The surface to be covered here is a patchwork: greasy and aromatic side chains on helices, lysines scattered among them, and a loop at the very end of the chain. It belongs to an antitoxin Xre/MbcA/ParS-like toxin-binding domain-containing protein from Pseudoalteromonas. The binder is a nanobody, a single antibody domain that usually grips its target with three loops, CDR1, CDR2 and CDR3. Everything said here about structure or binding is the output of a prediction model; none of it was measured in a laboratory.

Target sequence: MSQEQDAWEKFLSLCQKGFISCTFSDELTEVCGGDANVASVVYYHNKDNALKWMRSKVPALKDKTPAFCARSDMPLLKTVLMSFPC

Starting binder sequence: QVQLQESGGGLVQAGGSLRLSCAASGRTDSLLAMGWFRQAPGKEREFVAAVNLFFGRTYYADSVKGRFTISRDNAKNTVFLQMNSLKPEDTAVYYCAGLVGGMYVDREEEYDYWGKGTQVTVSS

Folding the sequences together gives this model.
Amino acid sequence: MSQEQDAWEKFLSLCQKGFISCTFSDELTEVCGGDANVASVVYYHNKDNALKWMRSKVPALKDKTPAFCARSDMPLLKTVLMSFPC
Amino acid sequence: QVQLQESGGGLVQAGGSLRLSCAASGRTDSLLAMGWFRQAPGKEREFVAAVNLFFGRTYYADSVKGRFTISRDNAKNTVFLQMNSLKPEDTAVYYCAGLVGGMYVDREEEYDYWGKGTQVTVSS
Repeated sequence: MSQEQDAWEKFLSLCQKGFISCTFSDELTEVCGGDANVASVVYYHNKDNALKWMRSKVPALKDKTPAFCARSDMPLLKTVLMSFPC
Repeated sequence: QVQLQESGGGLVQAGGSLRLSCAASGRTDSLLAMGWFRQAPGKEREFVAAVNLFFGRTYYADSVKGRFTISRDNAKNTVFLQMNSLKPEDTAVYYCAGLVGGMYVDREEEYDYWGKGTQVTVSS
């Protein structure tokens, strides 16, 4: 468990660095339920398509949108984000 | 900013084994996954195997499961493809690919960097 936690923290640090460049970071953070760390991960994988992805149905989220899950099932959203790339 | 160099290809008889290597150099700290694709003459390039470099999970095309094993060194700059029980159908140019950001390891459009390829020829 500590090896996976260390890998996650290293990955999150990478995402946070990239998030500094995001010109729509406040909007993305809000759509992510106020969780800037989740927003940074979404941005890392999607870049300029991040808001579009948040509004798109995702099969791994039981065909719900990530934005819906950020409001109603953040644990599921985080679990799916932690699985990428898969 | 990332260069990928494959090695280890060659000619081998059916039933034999080969081990491919892919060395990554440059700004490799941003790679999330590395994978192998292959292209036989007249066919589209297809996914073979990938490894998630942060969590170590591995993925294989159905056609190679049980015969091929992807692995990496501890420095995470080199990945290997151990190919056992080779068949003539495995004859192809094998490409190493690096994924910086993305969601799916089996989709070639997700990959940002590509090697030049190494030929694997399996004779009967």

Residues are numbered sequentially along each chain. On the target, the helices offer A7, W8, K10, F11, L14, Y43, Y44, H45, N46, W53 and M82, among others, while K47, F84, P85 and C86 lie in loops. The model does not settle the starting binder into any trustworthy position on this surface. That binder is the first template, and each candidate is compared with the template of the moment.

Tell me whether the F54W + L99W variant gains or loses affinity for the target. It is predicted to lose affinity, so the template stays. F54 is in CDR2 and L99 in CDR3, and both substitutions bring in the bulkiest side chain. Neither the template nor the candidate has a reliable pose, so there are no contacts to explain the drop.

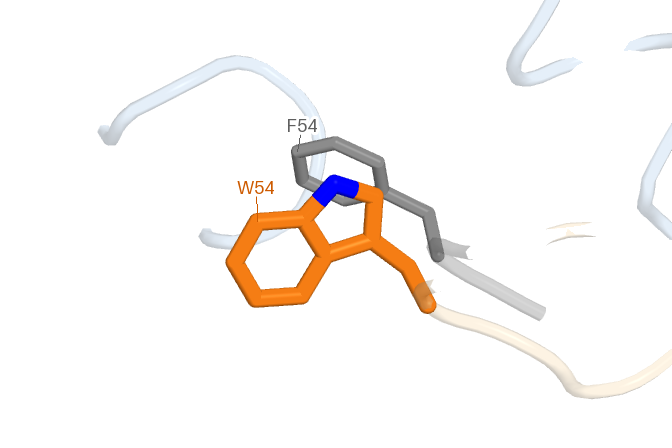
F54W, with the old binder laid onto the new pose, the old side chain in gray and the new one in orange; no target residue is close enough to be drawn. Here and below, any dashes link polar atoms that lie close in one sampled model; the description keeps to bonds found in a majority of the models.

Which direction does binding move with L32I + G101R? Upward, the model predicts, and this candidate becomes the template. It now has a pose to read: I32, in CDR1, rests against the target's F11, Y44 and P85, while R101, in CDR3, lies along Y44 and K47. Arginine adds reach where glycine had no side chain, though its positive charge sits close to K47's. The two changes came together, so neither can claim the gain.

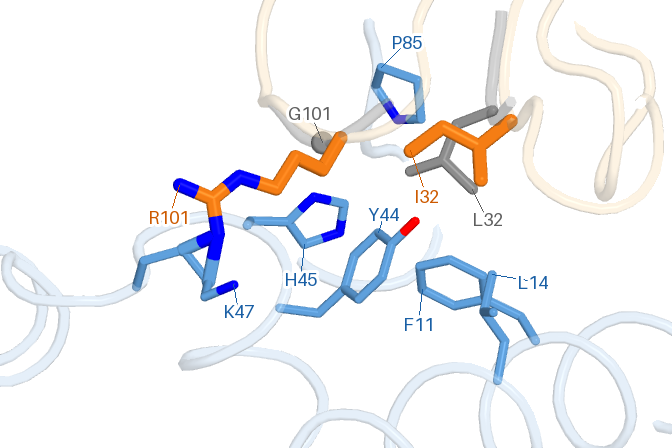
L32I and G101R, near target residues F11, L14, Y44, H45, K47 and P85.

Is F54L expected to increase the affinity of the binder for the target? No; a large decrease is expected, and the template stays. In the template, F54 of CDR2 nestles against K10, F11 and L14 of the target. With leucine the model loses its reliable pose. Leucine is greasy too, so the missing aromatic ring is a likely reason.

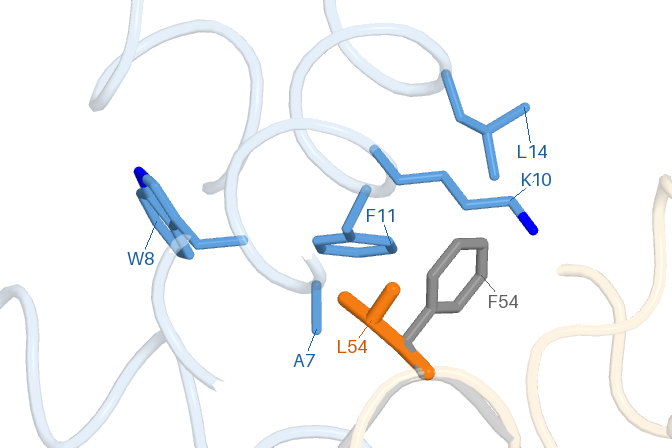
F54L, laid onto the template's pose, near target residues A7, W8, K10, F11 and L14.

Tell me whether the F55W variant gains or loses affinity for the target. It loses affinity, by the model's estimate, and is set aside. F55, next along CDR2, fits against the target's A7, W8 and M82. Tryptophan keeps the aromatic character but is larger, and the pose is no longer dependable; perhaps there is little room to spare.

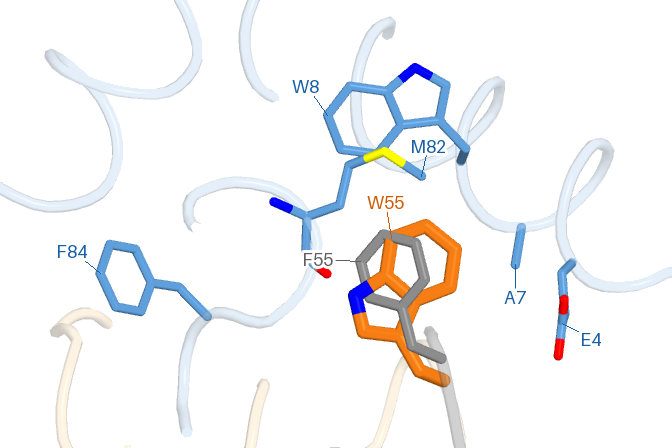
F55W, near target residues E4, A7, W8, M82 and F84.

Which direction does binding move with F55H? Sharply downward in the prediction, so the template is unchanged. The same contacts with A7, W8 and M82 are at stake, and again no trustworthy pose survives. Histidine has a ring, but a smaller and more polar one, which probably suits these greasy neighbors poorly.

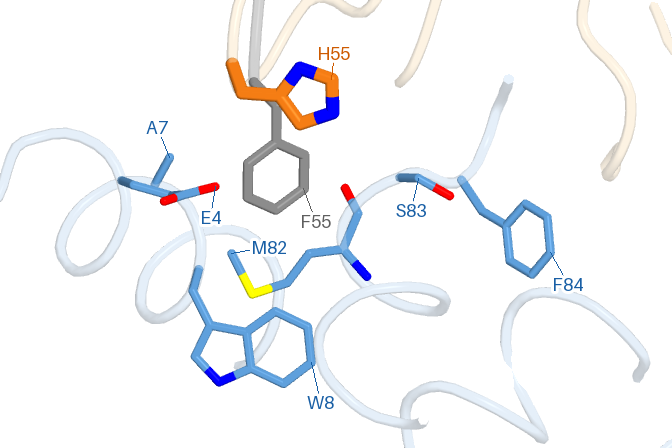
F55H, laid onto the template's pose, near target residues E4, A7, W8, M82, S83 and F84.

Is N52T + F55L expected to increase the affinity of the binder for the target? No; a large decrease is expected, and the template holds. In CDR2, the side chain of N52 hydrogen-bonds to the target backbone at F84 and P85, while F55 covers A7, W8 and M82. The candidate has no reliable pose in which to find either set of contacts. Leucine lacks phenylalanine's ring, which may matter, but the pair cannot be separated.

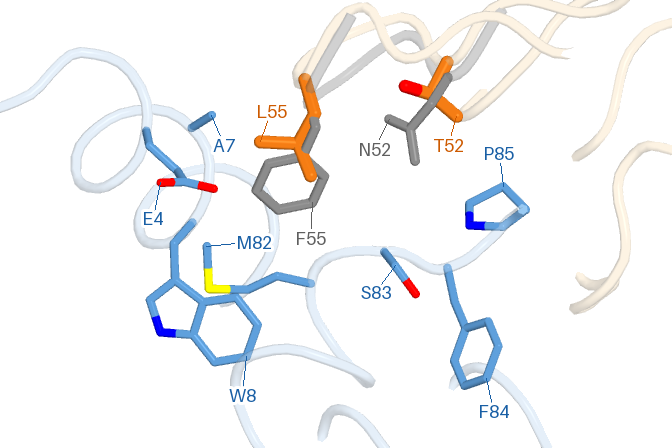
N52T and F55L, laid onto the template's pose, near target residues E4, A7, W8, M82, S83, F84 and P85.

Tell me whether the S30E + M103K variant gains or loses affinity for the target. It gains affinity, the model predicts, and becomes the template. M103, in CDR3, lay against the target's H45, N46, W53 and F84. K103 keeps H45 and F84, gives up W53, and forms a hydrogen bond with N46; its backbone stays bonded to that of C86. In CDR1, E30 only grazes L14 and Y44, much as S30 grazed Y44. R101 also gains a side-chain hydrogen bond to the backbone of Y44. A polar partner for N46 may help, but the credit is shared.

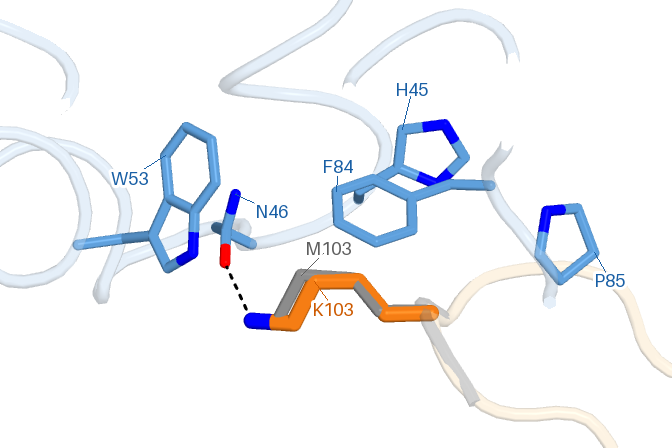
M103K, near target residues H45, N46, W53, F84 and P85.

Which direction does binding move with L99V + V100A? Downward, by prediction, so the template remains. L99 touches the target's P85, and the shorter valine does not hold that contact. A100 keeps the backbone hydrogen bond that V100 made to Y44. Elsewhere, E30's backbone gains a bond to Y44 while R101 loses its own to Y44's backbone. The lost reach toward P85 is a plausible part of the story, not a proven one.

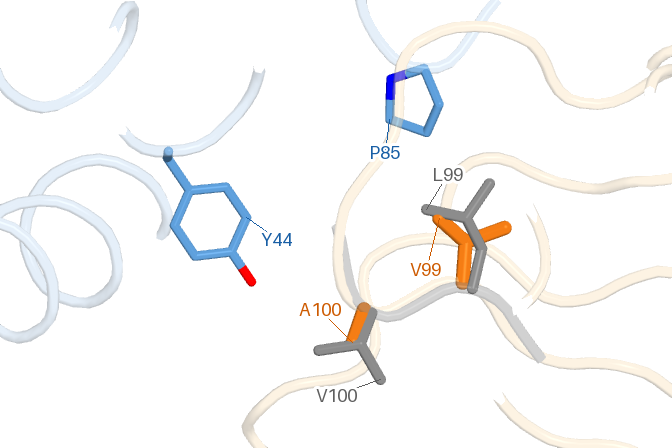
L99V and V100A, near target residues Y44 and P85.

Is F54Y + R107I expected to increase the affinity of the binder for the target? Yes, an increase is expected, and this candidate becomes the template. Y54 rests on the same K10, F11 and L14 as F54 did, keeping the aromatic ring and adding a hydroxyl. Position 107, in CDR3, has no lasting contact with the target before or after. The contacts therefore do not say where the gain comes from.

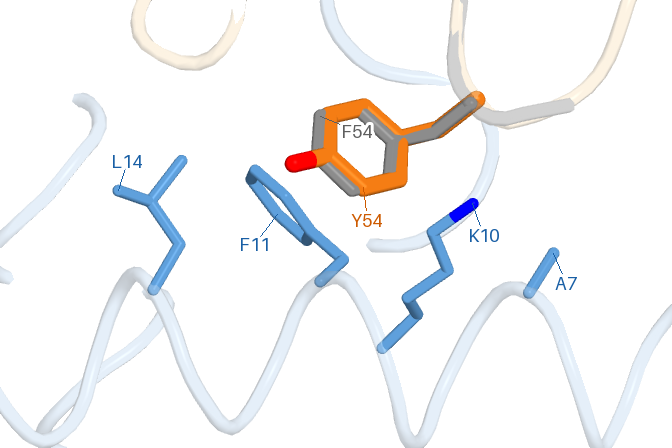
F54Y, near target residues A7, K10, F11 and L14.

Tell me whether the E110D variant gains or loses affinity for the target. It is predicted to gain affinity, and it is carried forward as the template. Yet this CDR3 residue touches nothing on the target, either as glutamate or as aspartate. The charge is the same and the side chain a little shorter; the contacts leave the improvement unexplained.

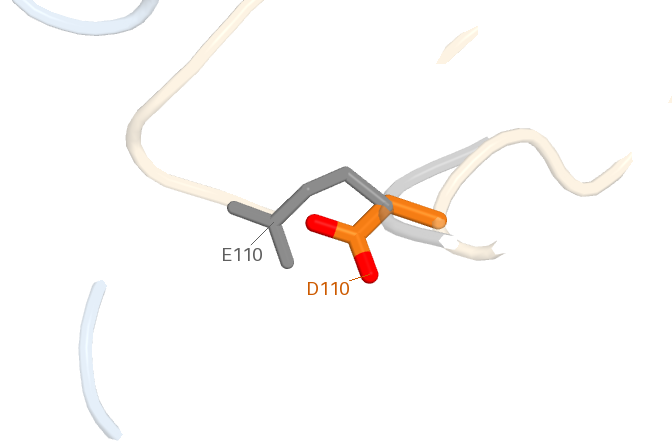
E110D, with no target residue close enough to be drawn.

Which direction does binding move with Y54W + R57H? Far downward, the model predicts, and the template stays. W54 still meets the target's K10 and F11 but no longer L14. R57, also in CDR2, merely brushes S83, and H57 merely brushes M82. Tryptophan's extra bulk may sit less well at position 54, though the paired change clouds the verdict.

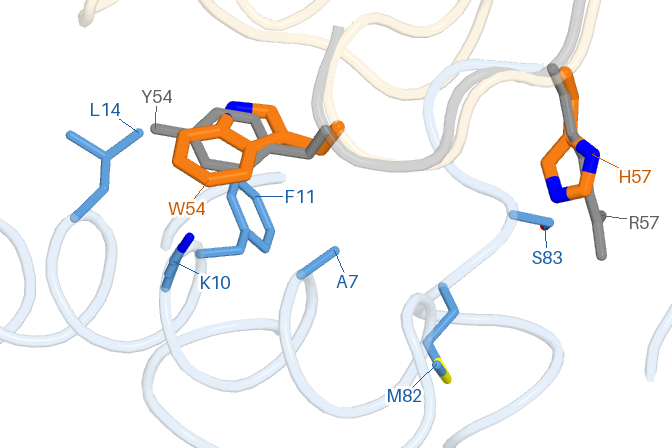
Y54W and R57H, near target residues A7, K10, F11, L14, M82 and S83.

Is I32V + Y104W expected to increase the affinity of the binder for the target? No; a decrease is expected, so the template is kept. V32 retains the contacts with Y44 and P85, and in CDR3 W104 keeps Y104's contact with C86 while adding F84. On paper nothing is lost, so the contacts do not account for the result. More contact is not always predicted to mean tighter binding.

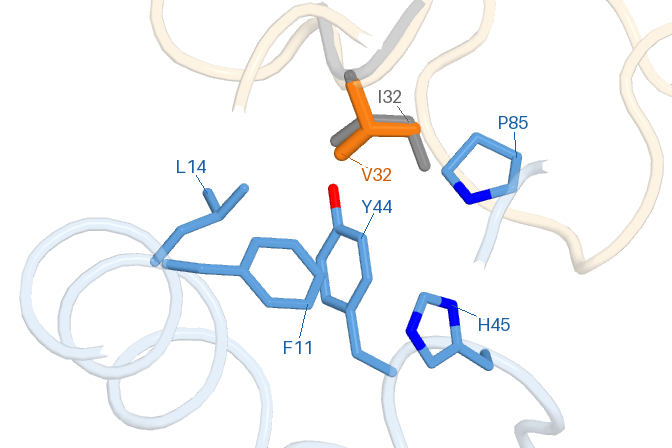
I32V, near target residues F11, L14, Y44, H45 and P85.

Tell me whether the Y54N + Y104L variant gains or loses affinity for the target. It loses a great deal of affinity in the prediction, and the template stands. Y54 had covered K10, F11 and L14, and Y104 had touched C86; the candidate has no dependable pose. Both substitutions remove an aromatic ring, and asparagine is also small and polar beside F11 and L14. Which change does more harm cannot be told.

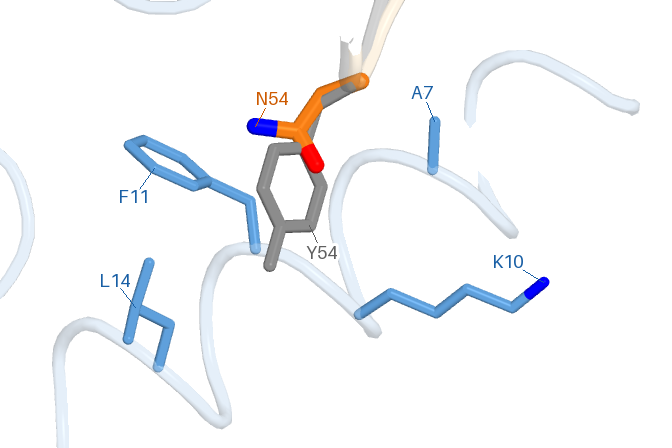
Y54N, laid onto the template's pose, near target residues A7, K10, F11 and L14.

Which direction does binding move with Y54W + L99V? Steeply downward, according to the model, leaving the template in place. W54 again meets K10 and F11 without L14, and V99 only skims P85, where L99 rested firmly. N52's hydrogen bond to the backbone of P85 and the backbone bond from G102 to H45 go too. Too much bulk at one position and too little at the other would fit, but the two are not separated.

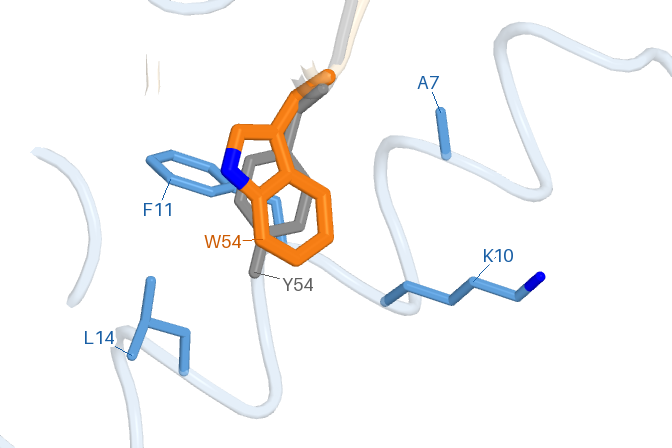
Y54W, near target residues A7, K10, F11 and L14.

Is N52Y + Y54K expected to increase the affinity of the binder for the target? No; a large decrease is expected, and the template is retained. N52's bonds to the backbone of F84 and P85 and Y54's cover over K10, F11 and L14 have no counterpart in a reliable pose. K54 would bring a positive charge toward the target's K10, a likely handicap, though N52Y may contribute as well.

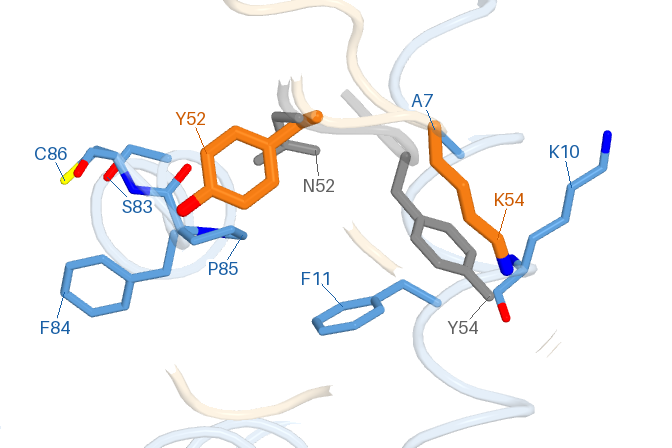
N52Y and Y54K, laid onto the template's pose, near target residues A7, K10, F11, S83, F84, P85 and C86.

Tell me whether the I32V + F55L variant gains or loses affinity for the target. It is predicted to lose affinity heavily, so the template does not change. F55 now reaches A7, W8, F11 and M82, and I32 touches Y44 and P85; the candidate offers no trustworthy pose. The missing ring at 55 is a reasonable suspect, since leucine stays greasy but is not aromatic, yet I32V came along with it.

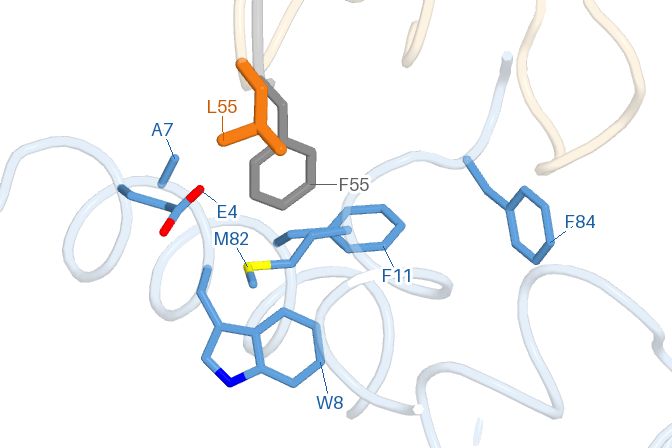
F55L, laid onto the template's pose, near target residues E4, A7, W8, F11, M82 and F84.

Which direction does binding move with Y59V + V105L? Nowhere much; it is predicted to stay about flat, and the template is kept. Y59, in CDR2, sits on C86, which V59 barely reaches. In CDR3, L105 preserves V105's contacts with P85 and C86 and its backbone bond to C86. G102's backbone bond to H45 disappears. This edge of the interface seems tolerant, at least of this pair.

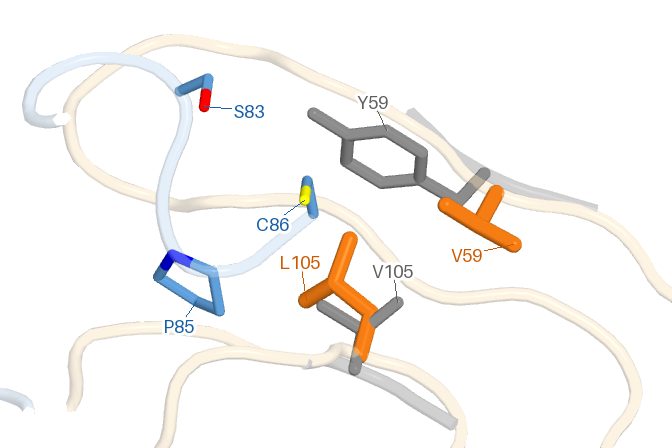
Y59V and V105L, near target residues S83, P85 and C86.

Is Y54G expected to increase the affinity of the binder for the target? No; a large decrease is expected, and the template survives. This substitution stands alone, so the effect belongs to position 54. Glycine has no side chain to lay over K10, F11 and L14, and the reliable pose vanishes with it.

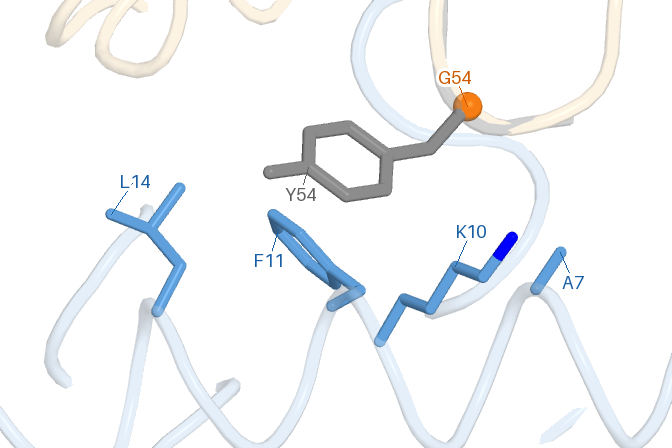
Y54G, laid onto the template's pose, near target residues A7, K10, F11 and L14.

Tell me whether the Y54W + R57K variant gains or loses affinity for the target. It loses much affinity, the model predicts, and the template is unchanged. W54 once more keeps K10 and F11 but not L14. K57 keeps the positive charge but not R57's faint touch on S83, and R101 drops its bond to the backbone of Y44. Bulk at 54 remains the likelier culprit, without being isolated.

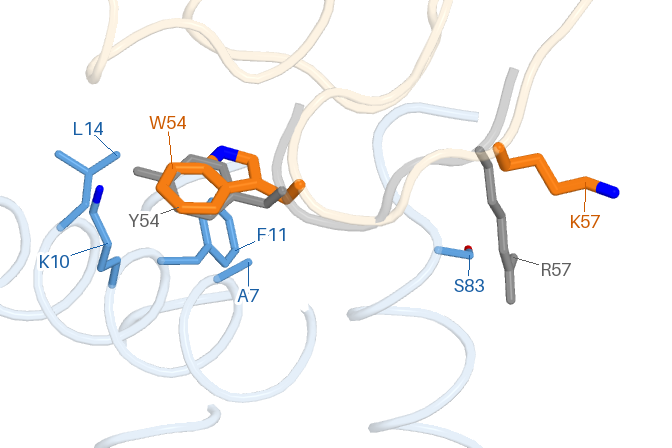
Y54W and R57K, near target residues A7, K10, F11, L14 and S83.

The overall best is therefore the template that E110D produced, carrying S30E, L32I, F54Y, G101R, M103K, R107I and E110D. It is predicted to bind far better than the starting binder, and its modelled pose is a confident one.

Final binder sequence: QVQLQESGGGLVQAGGSLRLSCAASGRTDELIAMGWFRQAPGKEREFVAAVNLYFGRTYYADSVKGRFTISRDNAKNTVFLQMNSLKPEDTAVYYCAGLVRGKYVDIEEDYDYWGKGTQVTVSS

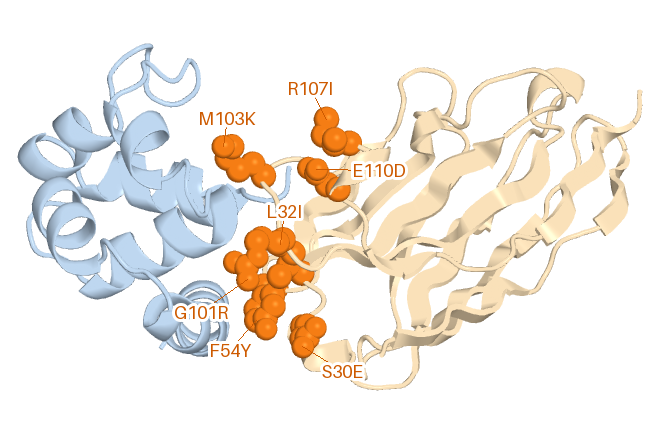
The whole final complex, with the target in pale blue, the binder in pale orange and the side chains that differ from the start as orange spheres.

What does this target want from a binder? Above all, the predictions favor two neighboring aromatic residues in CDR2. Position 54 calls for a ring of moderate size over K10, F11 and L14: phenylalanine and tyrosine both hold a pose, while leucine and glycine, each tried alone, fail badly. Asparagine, lysine and tryptophan also fare poorly there, though always in company. Position 55 favors phenylalanine against A7, W8, F11 and M82; tryptophan and histidine each cost affinity alone, and leucine did so only in pairs.

Around that core, the predictions favor keeping N52, whose side chain bonds to the backbone of F84 and P85, and a greasy residue long enough to reach P85 at 99, where leucine outlasts valine. Both lessons rest on paired changes. In CDR3, R101 and K103 offer polar contacts to Y44 and N46, and both arrived in predicted gains, again with partners. R101 does so despite its closeness to K47, so further positive charge near the target's lysines deserves caution. Positions 59 and 105 look more forgiving. The gain from E110D, far from any contact, is a reminder that the visible interface does not explain everything.